Antibody substitutions against a Sel1 repeat protein

Target, a Sel1 repeat protein from Pseudomonadota: MVNDARGRAMVNLAEVAPLICVPLNREDLDFLVKADAGSADAQNDIGQLFSNAGKPKIALYWLEQAARQGHADAMQWLGRCYIGGEGVPKNKNIGFMWIAKAAAHGHVIAQAQMQDSFTFRLQQV

Starting antibody Fv, numbered sequentially along each chain: VH: QVQLVQSGAEVKKPGASVKVSCKAFGYTFTDYYMHWVRQAPGQGLEWVGWIFPGSGSTRYAQKFQGRVTMTRDTSISTAYMELSRLRSDDTAVYYCARADYLGIGTLDSWGQGTMVTVSS VL: DIQMTQSPSSVSASVGDRVTIACQASQYIYWALNWYQQRPGKAPQLLIYKAFTLQSGVPSRFSGSGSGTDFTLTINSLQPEDFATYYCQQAYSLPVTFGGGTKLEIK

Here is the predicted structure of the unmutated complex.
Amino acid sequence: MVNDARGRAMVNLAEVAPLICVPLNREDLDFLVKADAGSADAQNDIGQLFSNAGKPKIALYWLEQAARQGHADAMQWLGRCYIGGEGVPKNKNIGFMWIAKAAAHGHVIAQAQMQDSFTFRLQQV
Amino acid sequence: QVQLVQSGAEVKKPGASVKVSCKAFGYTFTDYYMHWVRQAPGQGLEWVGWIFPGSGSTRYAQKFQGRVTMTRDTSISTAYMELSRLRSDDTAVYYCARADYLGIGTLDSWGQGTMVTVSS
Amino acid sequence: DIQMTQSPSSVSASVGDRVTIACQASQYIYWALNWYQQRPGKAPQLLIYKAFTLQSGVPSRFSGSGSGTDFTLTINSLQPEDFATYYCQQAYSLPVTFGGGTKLEIK
Repeated sequence: MVNDARGRAMVNLAEVAPLICVPLNREDLDFLVKADAGSADAQNDIGQLFSNAGKPKIALYWLEQAARQGHADAMQWLGRCYIGGEGVPKNKNIGFMWIAKAAAHGHVIAQAQMQDSFTFRLQQV
Repeated sequence: QVQLVQSGAEVKKPGASVKVSCKAFGYTFTDYYMHWVRQAPGQGLEWVGWIFPGSGSTRYAQKFQGRVTMTRDTSISTAYMELSRLRSDDTAVYYCARADYLGIGTLDSWGQGTMVTVSS
Repeated sequence: DIQMTQSPSSVSASVGDRVTIACQASQYIYWALNWYQQRPGKAPQLLIYKAFTLQSGVPSRFSGSGSGTDFTLTINSLQPEDFATYYCQQAYSLPVTFGGGTKLEIK
């Protein structure tokens, strides 16, 4: 069920799917339906699918939806996109803020990344 | 060309220590994680741990906690793994392998391996 | 720790054959699955990362598929240089863990 309590209409997957240009099997389409219905797990899964398929702008759309619902894996992946500049202009500050949120939600890889984040940021001059 | 060049084979007695080196070429040593992975003869791959050379921070697999120390010398782009209180079941080829910061578990370049033989 | 189970442990095949190798994770790892090739006497080499992305220089006869817990490596039209041991590895959590390996041998 849609969880936007402020009355905003859900994203219409039928309008997005033709623009994706990614080969989708039946299981992938089931995930799109769940993601459109507001499932954070499905939104993360579809976002990571598009990222792996080289569609980072579409990936960011879904990852941001899941991350705003508190999905730790989506937060970590979204942080990677900002740090690496995938689908958005590179922004390490926004990227590391998302990594920090993922770490606070118990994401093990994000916690490891935060241990070295200060040093890594300085070396990227 | 990314290249990881490891120190030569070692033969040790039980109870001794071994220190294996891994010299990095062709990339910024301090920007990548350096993993250590071992492989006993005829067996699969087993993760030992990692170091981030930029900060010196380490993480070890629980099996090796207390017996392994990973260090680096950034001035010569070299990582080290020291394993103490050696046992016969520590006999293995020890590999270094790197991963970039964003894909910190993806081992995209490997050293040639260092055979460590522990025998009485 | 996340357990990685590969099957089969070995497979015999001929040049030109199509081979599939399965890998199962003990918990959901999304797409954080890598494949490595290890030729006899050599170090492992990264073949596929993020479940289906080919590393630079890897021939297109290799492909990866799956997500979540069930993953597959497929090799189409086997070549002589493909006879090696293949390892899956999860990169979702720590410690990093590997499958037991699948040895691909000439029939």

All structures and binding outcomes described here were predicted computationally rather than measured.

1. The first round changed heavy-chain serine 57 to aspartate, light-chain tryptophan 31 to tyrosine and light-chain threonine 53 to valine. Predicted binding deteriorated, so the starting design remained the parent sequence, meaning the best design so far. Ser57 had hydrogen-bonded to target Asp116, Trp31 had rested against target Gln48, Leu49 and Asn52, and Thr53 had made no consistent contact. The variant could not be placed reliably on the target. An aspartate beside Asp116 would invite repulsion, but its effect could not be separated from the others.

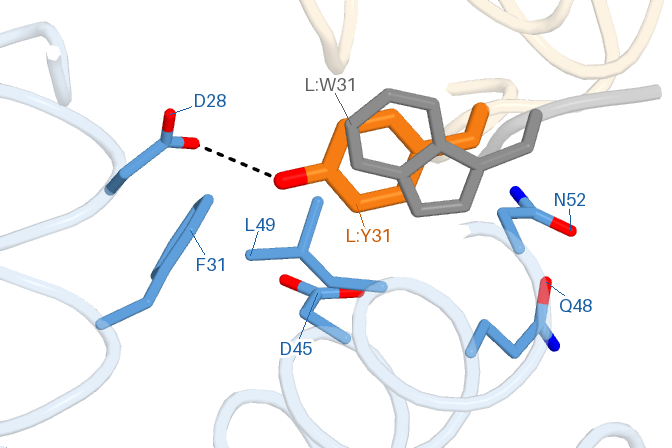
Light-chain tryptophan 31 (old side chain, gray) to tyrosine (new side chain, orange), with target residues including Gln48, Leu49 and Asn52 in blue. Here and below, any dashes link polar atoms that lie close in one sampled model; the text counts only contacts that most of the models share.

2. This round changed heavy-chain serine 57 to isoleucine and light-chain tyrosine 92 to lysine. The computed effect on binding was unfavorable. Isoleucine has no hydroxyl to offer target Asp116, and lysine removed a ring that had both leaned on and hydrogen-bonded to target Asp73. Lysine could in principle pair with that aspartate, but no dependable structure emerged to show whether it did.

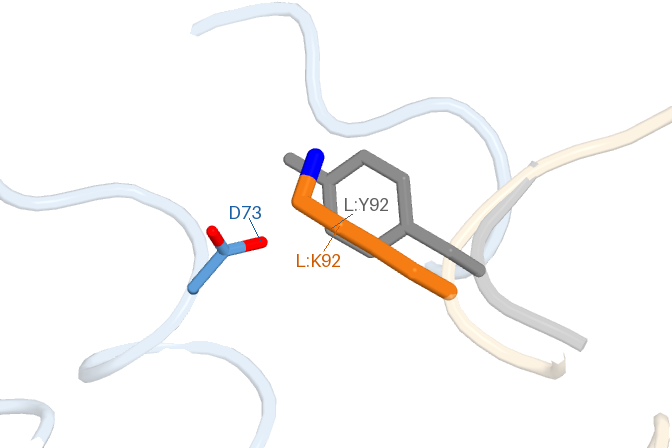
Light-chain tyrosine 92 to lysine, shown with target Asp73.

3. Light-chain tryptophan 31 to tyrosine was tried alone. The thing to know about this substitution is that it weakened the predicted interaction. The variant's binding position was uncertain, though tyrosine may have fitted the helical surface at target Gln48, Leu49 and Asn52 less well than tryptophan in this background. The result also meant that the loss in round 1 need not have come from charge repulsion.

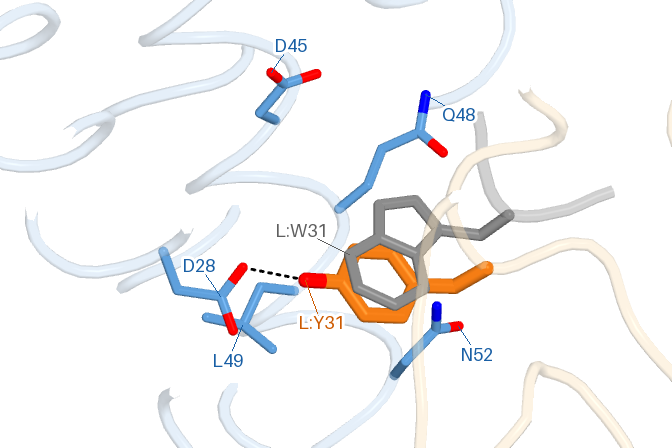
Light-chain tryptophan 31 to tyrosine, shown with target Asp45, Gln48, Leu49 and Asn52.

4. The substitutions were heavy-chain glycine 54 to asparagine, heavy-chain tyrosine 101 to threonine and light-chain lysine 50 to histidine. This binder was predicted to underperform the parent sequence. Tyr101 had nestled among target Phe96, Gln113, Asp116 and Phe120, Lys50 had lain against target Asn52 and Trp77, and Gly54 had only grazed target Thr119 and Gln123. Threonine is too small to replace an aromatic ring, which made it a plausible cause, but the variant gave no trustworthy complex and the other changes could have contributed.

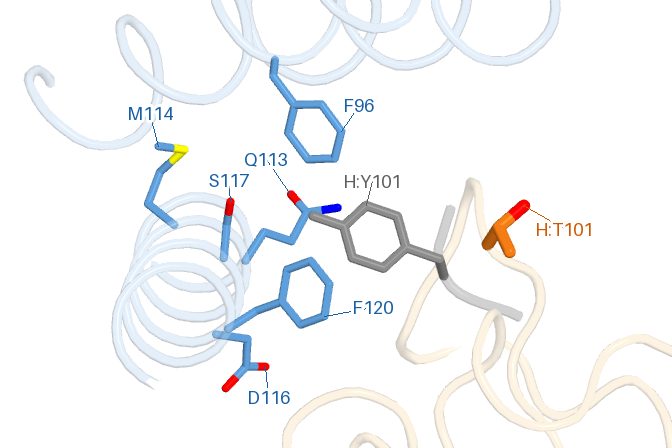
Heavy-chain tyrosine 101 to threonine, shown with target Phe96, Gln113, Asp116 and Phe120.

5. This round changed heavy-chain tyrosine 101 to phenylalanine, light-chain tyrosine 30 to arginine and light-chain tryptophan 31 to phenylalanine. Predicted binding improved, and the variant became the parent sequence. Phe101 kept the ring contacts and the hydrogen bond from its own backbone to target Gln113, losing only the hydroxyl's bond to that residue's backbone. Tyr30 had touched target Asp45 and hydrogen-bonded to target Asp73, whereas Arg30 formed a salt bridge with Asp45. Phe31 still covered target Gln48 and Leu49 but no longer reached Asn52. A positive charge facing an acidic patch is an attractive explanation, although this round could not assign the credit.

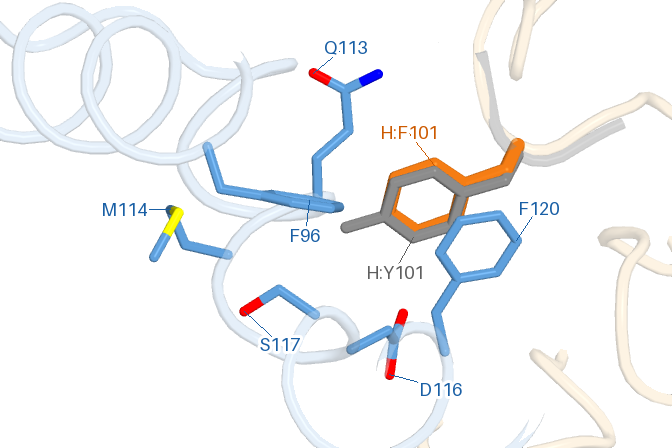
Heavy-chain tyrosine 101 to phenylalanine, shown with target Phe96, Gln113, Asp116 and Phe120.

6. Next came light-chain phenylalanine 31 to serine. Its modelled effect on binding was strongly unfavorable. The phenyl ring had covered target Gln48 and Leu49, and the serine variant found no convincing placement. A short polar side chain probably could not supply the nonpolar surface that this part of the helix favored.

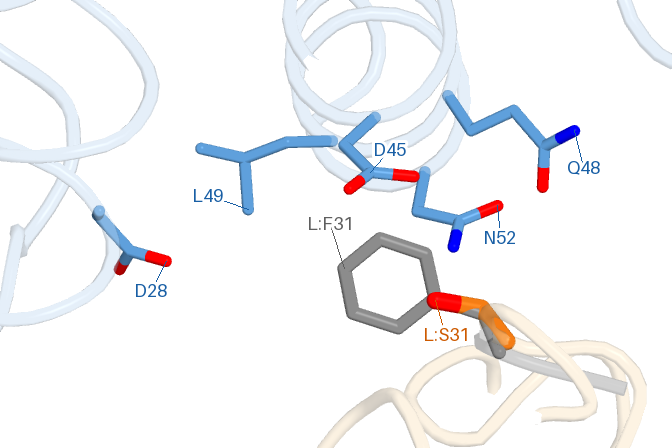
Light-chain phenylalanine 31 to serine, shown with target Asp45, Gln48, Leu49 and Asn52.

7. Heavy-chain phenylalanine 101 to tyrosine was paired with light-chain phenylalanine 52 to serine. Together they greatly weakened the predicted interaction. Light-chain Phe52 had sat against target Leu49 and Asn52, and the new contacts could not be established. Since tyrosine at 101 had made the same ring contacts as phenylalanine in the starting design, losing the ring at 52 seemed the likelier cause, though it was not tested alone.

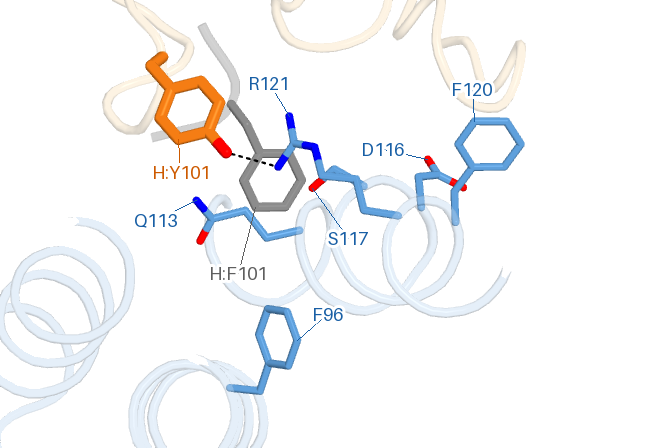
Heavy-chain phenylalanine 101 to tyrosine, shown with target Phe96, Gln113, Asp116 and Phe120.

8. The only substitution here was heavy-chain leucine 102 to tyrosine. The binder was computed to fall far short of the parent sequence. Leu102 had fitted against target Arg80 and Ile83 while its backbone hydrogen-bonded to Arg80. With no reliable structure for the variant, one can only infer that the longer, more rigid tyrosine crowded this spot or shifted the loop.

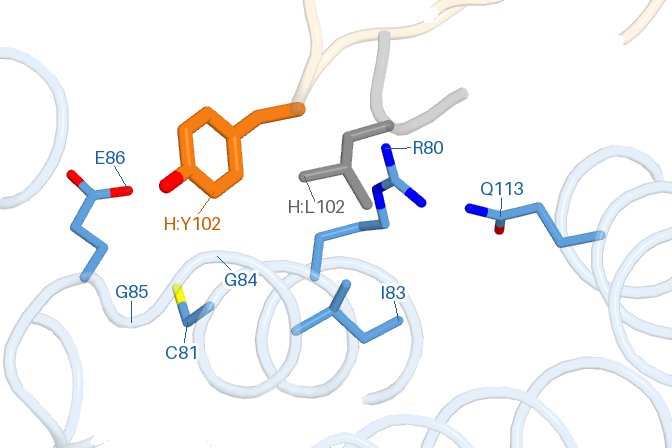
Heavy-chain leucine 102 to tyrosine, shown with target Arg80, Ile83, Gly84 and Gln113.

9. This round changed heavy-chain phenylalanine 52 to tyrosine, heavy-chain isoleucine 104 to phenylalanine and light-chain arginine 30 to asparagine. Binding was predicted to deteriorate. Tyr52 stayed on target Asp116 but exchanged Phe120 for Thr119, and Phe104 stayed on target Ile109 but exchanged Gln113 for Ala112. Asn30 gave up the salt bridge to target Asp45, instead hydrogen-bonding to target Asn44 and Gln48 and touching Asp73. Light-chain Leu94 also lost contact with target Ile109. The new contacts apparently did not make up for the lost charge pair and hydrophobic packing.

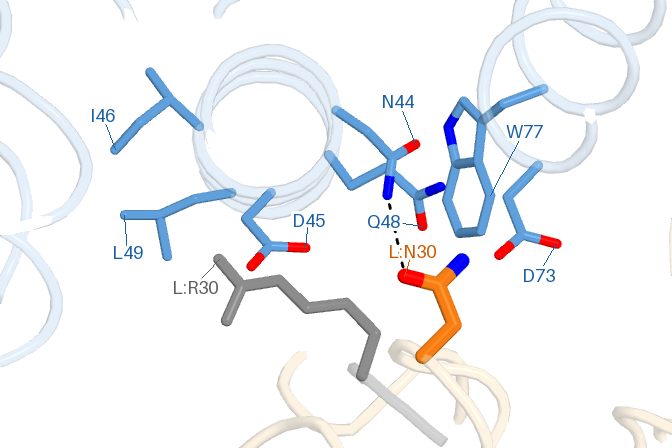
Light-chain arginine 30 to asparagine, shown with target Asn44, Asp45, Gln48 and Asp73.

10. Two light-chain neighbors changed, arginine 30 to tyrosine and phenylalanine 31 to tyrosine. The predicted effect on binding was roughly null, and the parent sequence was kept. In place of the salt bridge, Tyr30 lay against target Asn44 and Asp45 and hydrogen-bonded to His71. Tyr31 preserved the contacts with target Gln48 and Leu49, and heavy-chain Ser57 gained one with target Gln115. The salt bridge was therefore replaceable. This variant also differed from the weaker one of round 3 only in having phenylalanine at heavy-chain 101, so that residue was favored over tyrosine in this particular background.

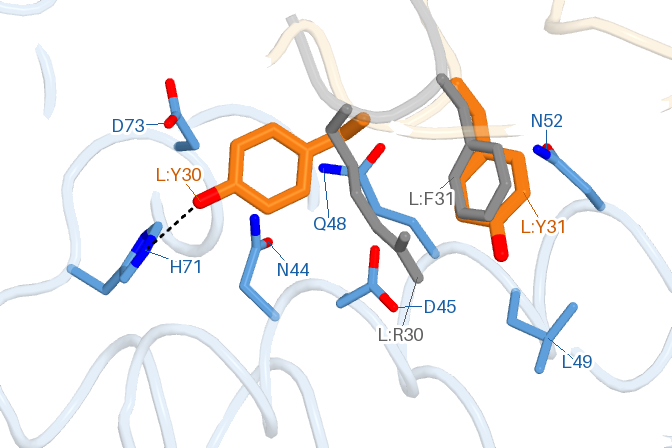
Light-chain arginine 30 to tyrosine and phenylalanine 31 to tyrosine, shown with target Asn44, Asp45, Gln48, Leu49 and His71.

11. Heavy-chain glycine 54 to leucine was tested by itself. It sharply weakened the modelled interaction. Gly54 had merely brushed target Thr119, and the variant could not be positioned with confidence, so the contacts did not explain the loss. Glycine allows backbone angles and tight spaces that other residues tolerate poorly, and this loop may have needed that freedom.

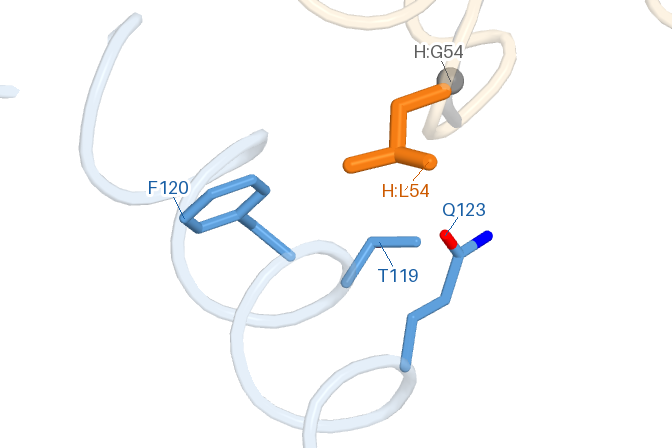
Heavy-chain glycine 54 to leucine, shown with target Thr119, Phe120 and Gln123.

12. Heavy-chain threonine 30 to tyrosine was also tested by itself. This binder was predicted to outbind the parent sequence and took its place. Thr30 had hydrogen-bonded to target Gln123 in the starting design but held no stable contact in the round 5 design. Tyr30 settled against Gln123, suggesting that the larger side chain spanned a gap at the edge of the interface.

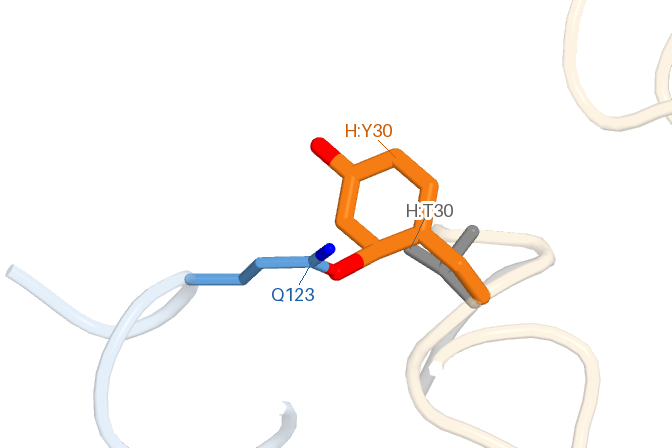
Heavy-chain threonine 30 to tyrosine, shown with target Gln123.

13. This round combined heavy-chain phenylalanine 101 to tyrosine with light-chain phenylalanine 31 to tyrosine. Computed binding deteriorated severely. Phe101 had occupied the site around target Phe96 and Phe120, and Phe31 had covered target Gln48 and Leu49. No credible complex was available to explain why added hydroxyls cost so much. The same pair of tyrosines had fared poorly in rounds 1 and 3, whereas Tyr31 was tolerated alongside Phe101 in round 10, so the combination may have been the problem.

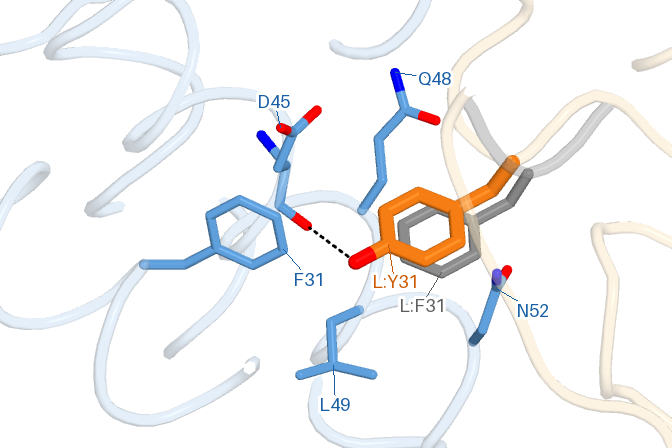
Light-chain phenylalanine 31 to tyrosine, shown with target Asp45, Gln48, Leu49 and Asn52.

14. The substitutions were heavy-chain serine 57 to aspartate, light-chain lysine 50 to threonine and light-chain tyrosine 92 to lysine. Their predicted effect on binding was highly unfavorable. Asp57 put a negative charge close to target Asp116, where serine had supplied a hydrogen bond. Thr50, like the lysine, bonded to target Asn52 and touched Trp77, but it lost the packing against Asn52. Lys92 replaced the hydrogen bond to target Asp73 with a salt bridge, and heavy-chain Asp31 gained a hydrogen bond to target Gln124. Repulsion at Asp116 plausibly outweighed those gains, though it was not isolated.

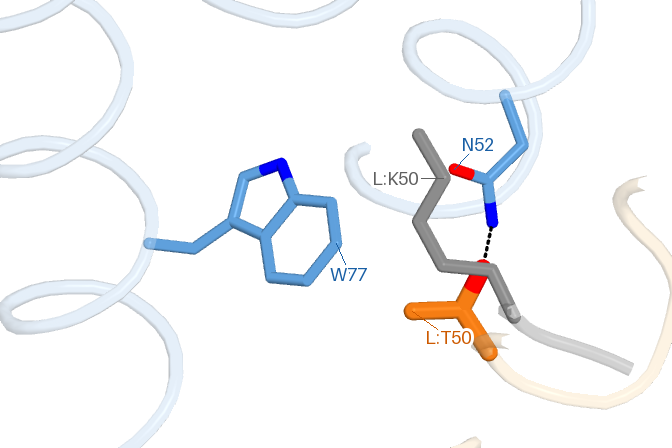
Light-chain lysine 50 to threonine, shown with target Asn52 and Trp77.

15. Two heavy-chain residues changed, phenylalanine 101 to tyrosine and glycine 103 to aspartate. The pair strengthened the predicted interaction, and both entered the parent sequence. Tyr101 kept the ring contacts and regained its hydrogen bond to the backbone of target Gln113. Asp103, like the glycine, only skimmed target Arg80, so any charge attraction fell short of a salt bridge. Elsewhere in the heavy chain, Asp31 traded contact with target Phe120 for a hydrogen bond to Gln124, Leu102 lost its packing against target Arg80, and Ile104 drew away from target Gln113. These mixed changes did not fully explain the gain, and neither substitution could take sole credit.

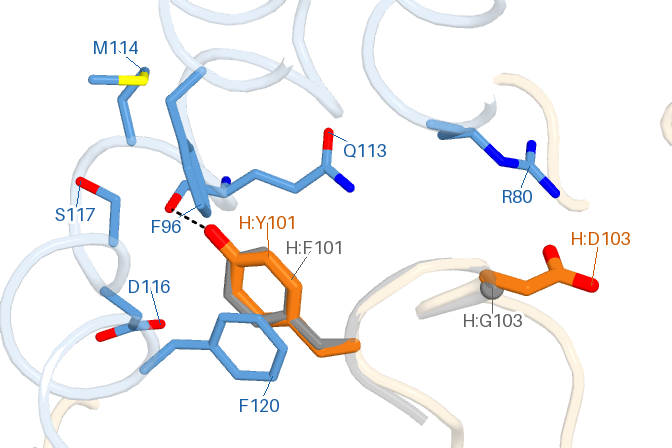
Heavy-chain phenylalanine 101 to tyrosine and glycine 103 to aspartate, shown with target Arg80, Phe96, Gln113, Asp116 and Phe120.

16. This round changed tyrosine 33 to arginine, glycine 54 to asparagine and serine 57 to tyrosine, all in the heavy chain. The binder was predicted to underperform the parent sequence by a wide margin. Tyr33 and Ser57 had both hydrogen-bonded to target Asp116, Tyr33 had also bonded to the backbone of target Ala112, and Gly54 had lightly touched target Thr119 and Gln123. The new arrangement was unresolved. Arginine can pair with aspartate, but these changes together probably disturbed a closely fitted polar network.

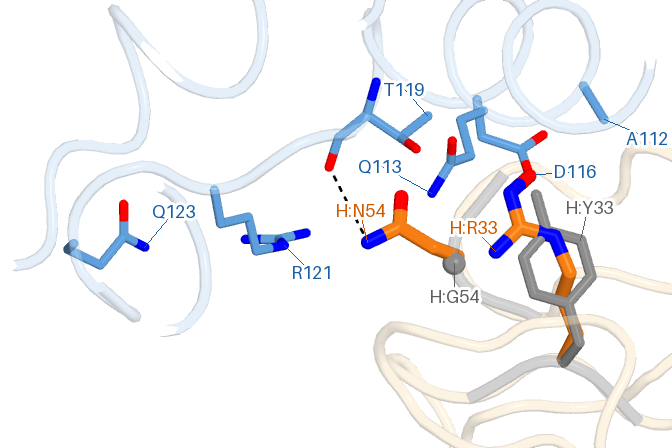
Heavy-chain tyrosine 33 to arginine and glycine 54 to asparagine, shown with target Ala112, Asp116, Thr119 and Gln123.

The best design overall came from round 15. It was predicted to bind far better than the start, with moderate confidence in its modelled interface. It carried heavy-chain threonine 30 to tyrosine and glycine 103 to aspartate, plus light-chain tyrosine 30 to arginine and tryptophan 31 to phenylalanine. Heavy-chain position 101 had returned to its starting tyrosine.

Final sequence: VH: QVQLVQSGAEVKKPGASVKVSCKAFGYTFYDYYMHWVRQAPGQGLEWVGWIFPGSGSTRYAQKFQGRVTMTRDTSISTAYMELSRLRSDDTAVYYCARADYLDIGTLDSWGQGTMVTVSS VL: DIQMTQSPSSVSASVGDRVTIACQASQYIRFALNWYQQRPGKAPQLLIYKAFTLQSGVPSRFSGSGSGTDFTLTINSLQPEDFATYYCQQAYSLPVTFGGGTKLEIK

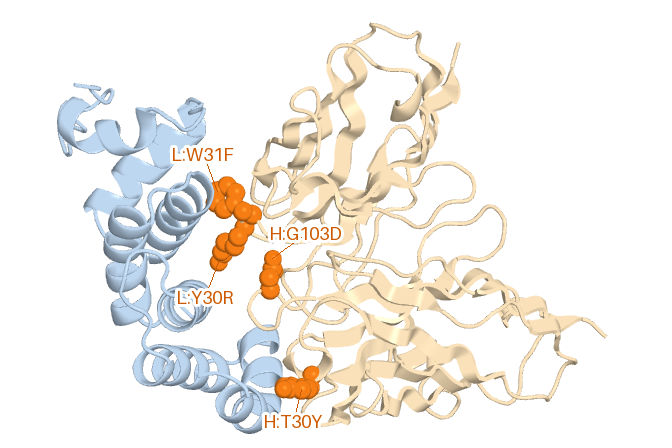
The whole final complex, with the target in pale blue, the binder in pale orange and the side chains that differ from the start as orange spheres.

On the heavy chain, the predictions favored an aromatic ring at 101 against target Phe96 and Phe120, with the choice of tyrosine or phenylalanine depending on the rest of the sequence. The best design placed aliphatic Leu102 and Ile104 on target Ile83 and Ile109, Trp50 on target Ala112, and Asp103 near target Arg80. The hydroxyls of Tyr33, Ser55 and Ser57 surrounded target Asp116, Phe52 lay against target Phe120, and Tyr30 reached target Gln123.

On the light chain, they favored rings at 31 and 52 over target Leu49, with Lys50 on target Asn52 and Trp77, Tyr92 on target Asp73, and Leu94 on target Val108 and Ile109. Arg30 ended up forming salt bridges with target Asp41, Asp45 and Asp73, although tyrosine served about as well in one combination.

The predictions argued most directly against serine at light-chain 31, leucine at heavy-chain 54 and tyrosine at heavy-chain 102, and they repeatedly disfavored pairing light-chain Tyr31 with heavy-chain Tyr101. Every variant that replaced heavy-chain Ser57 also lost ground, always alongside other changes, so they tentatively favored a small hydrogen-bond donor there and no negative charge beside target Asp116.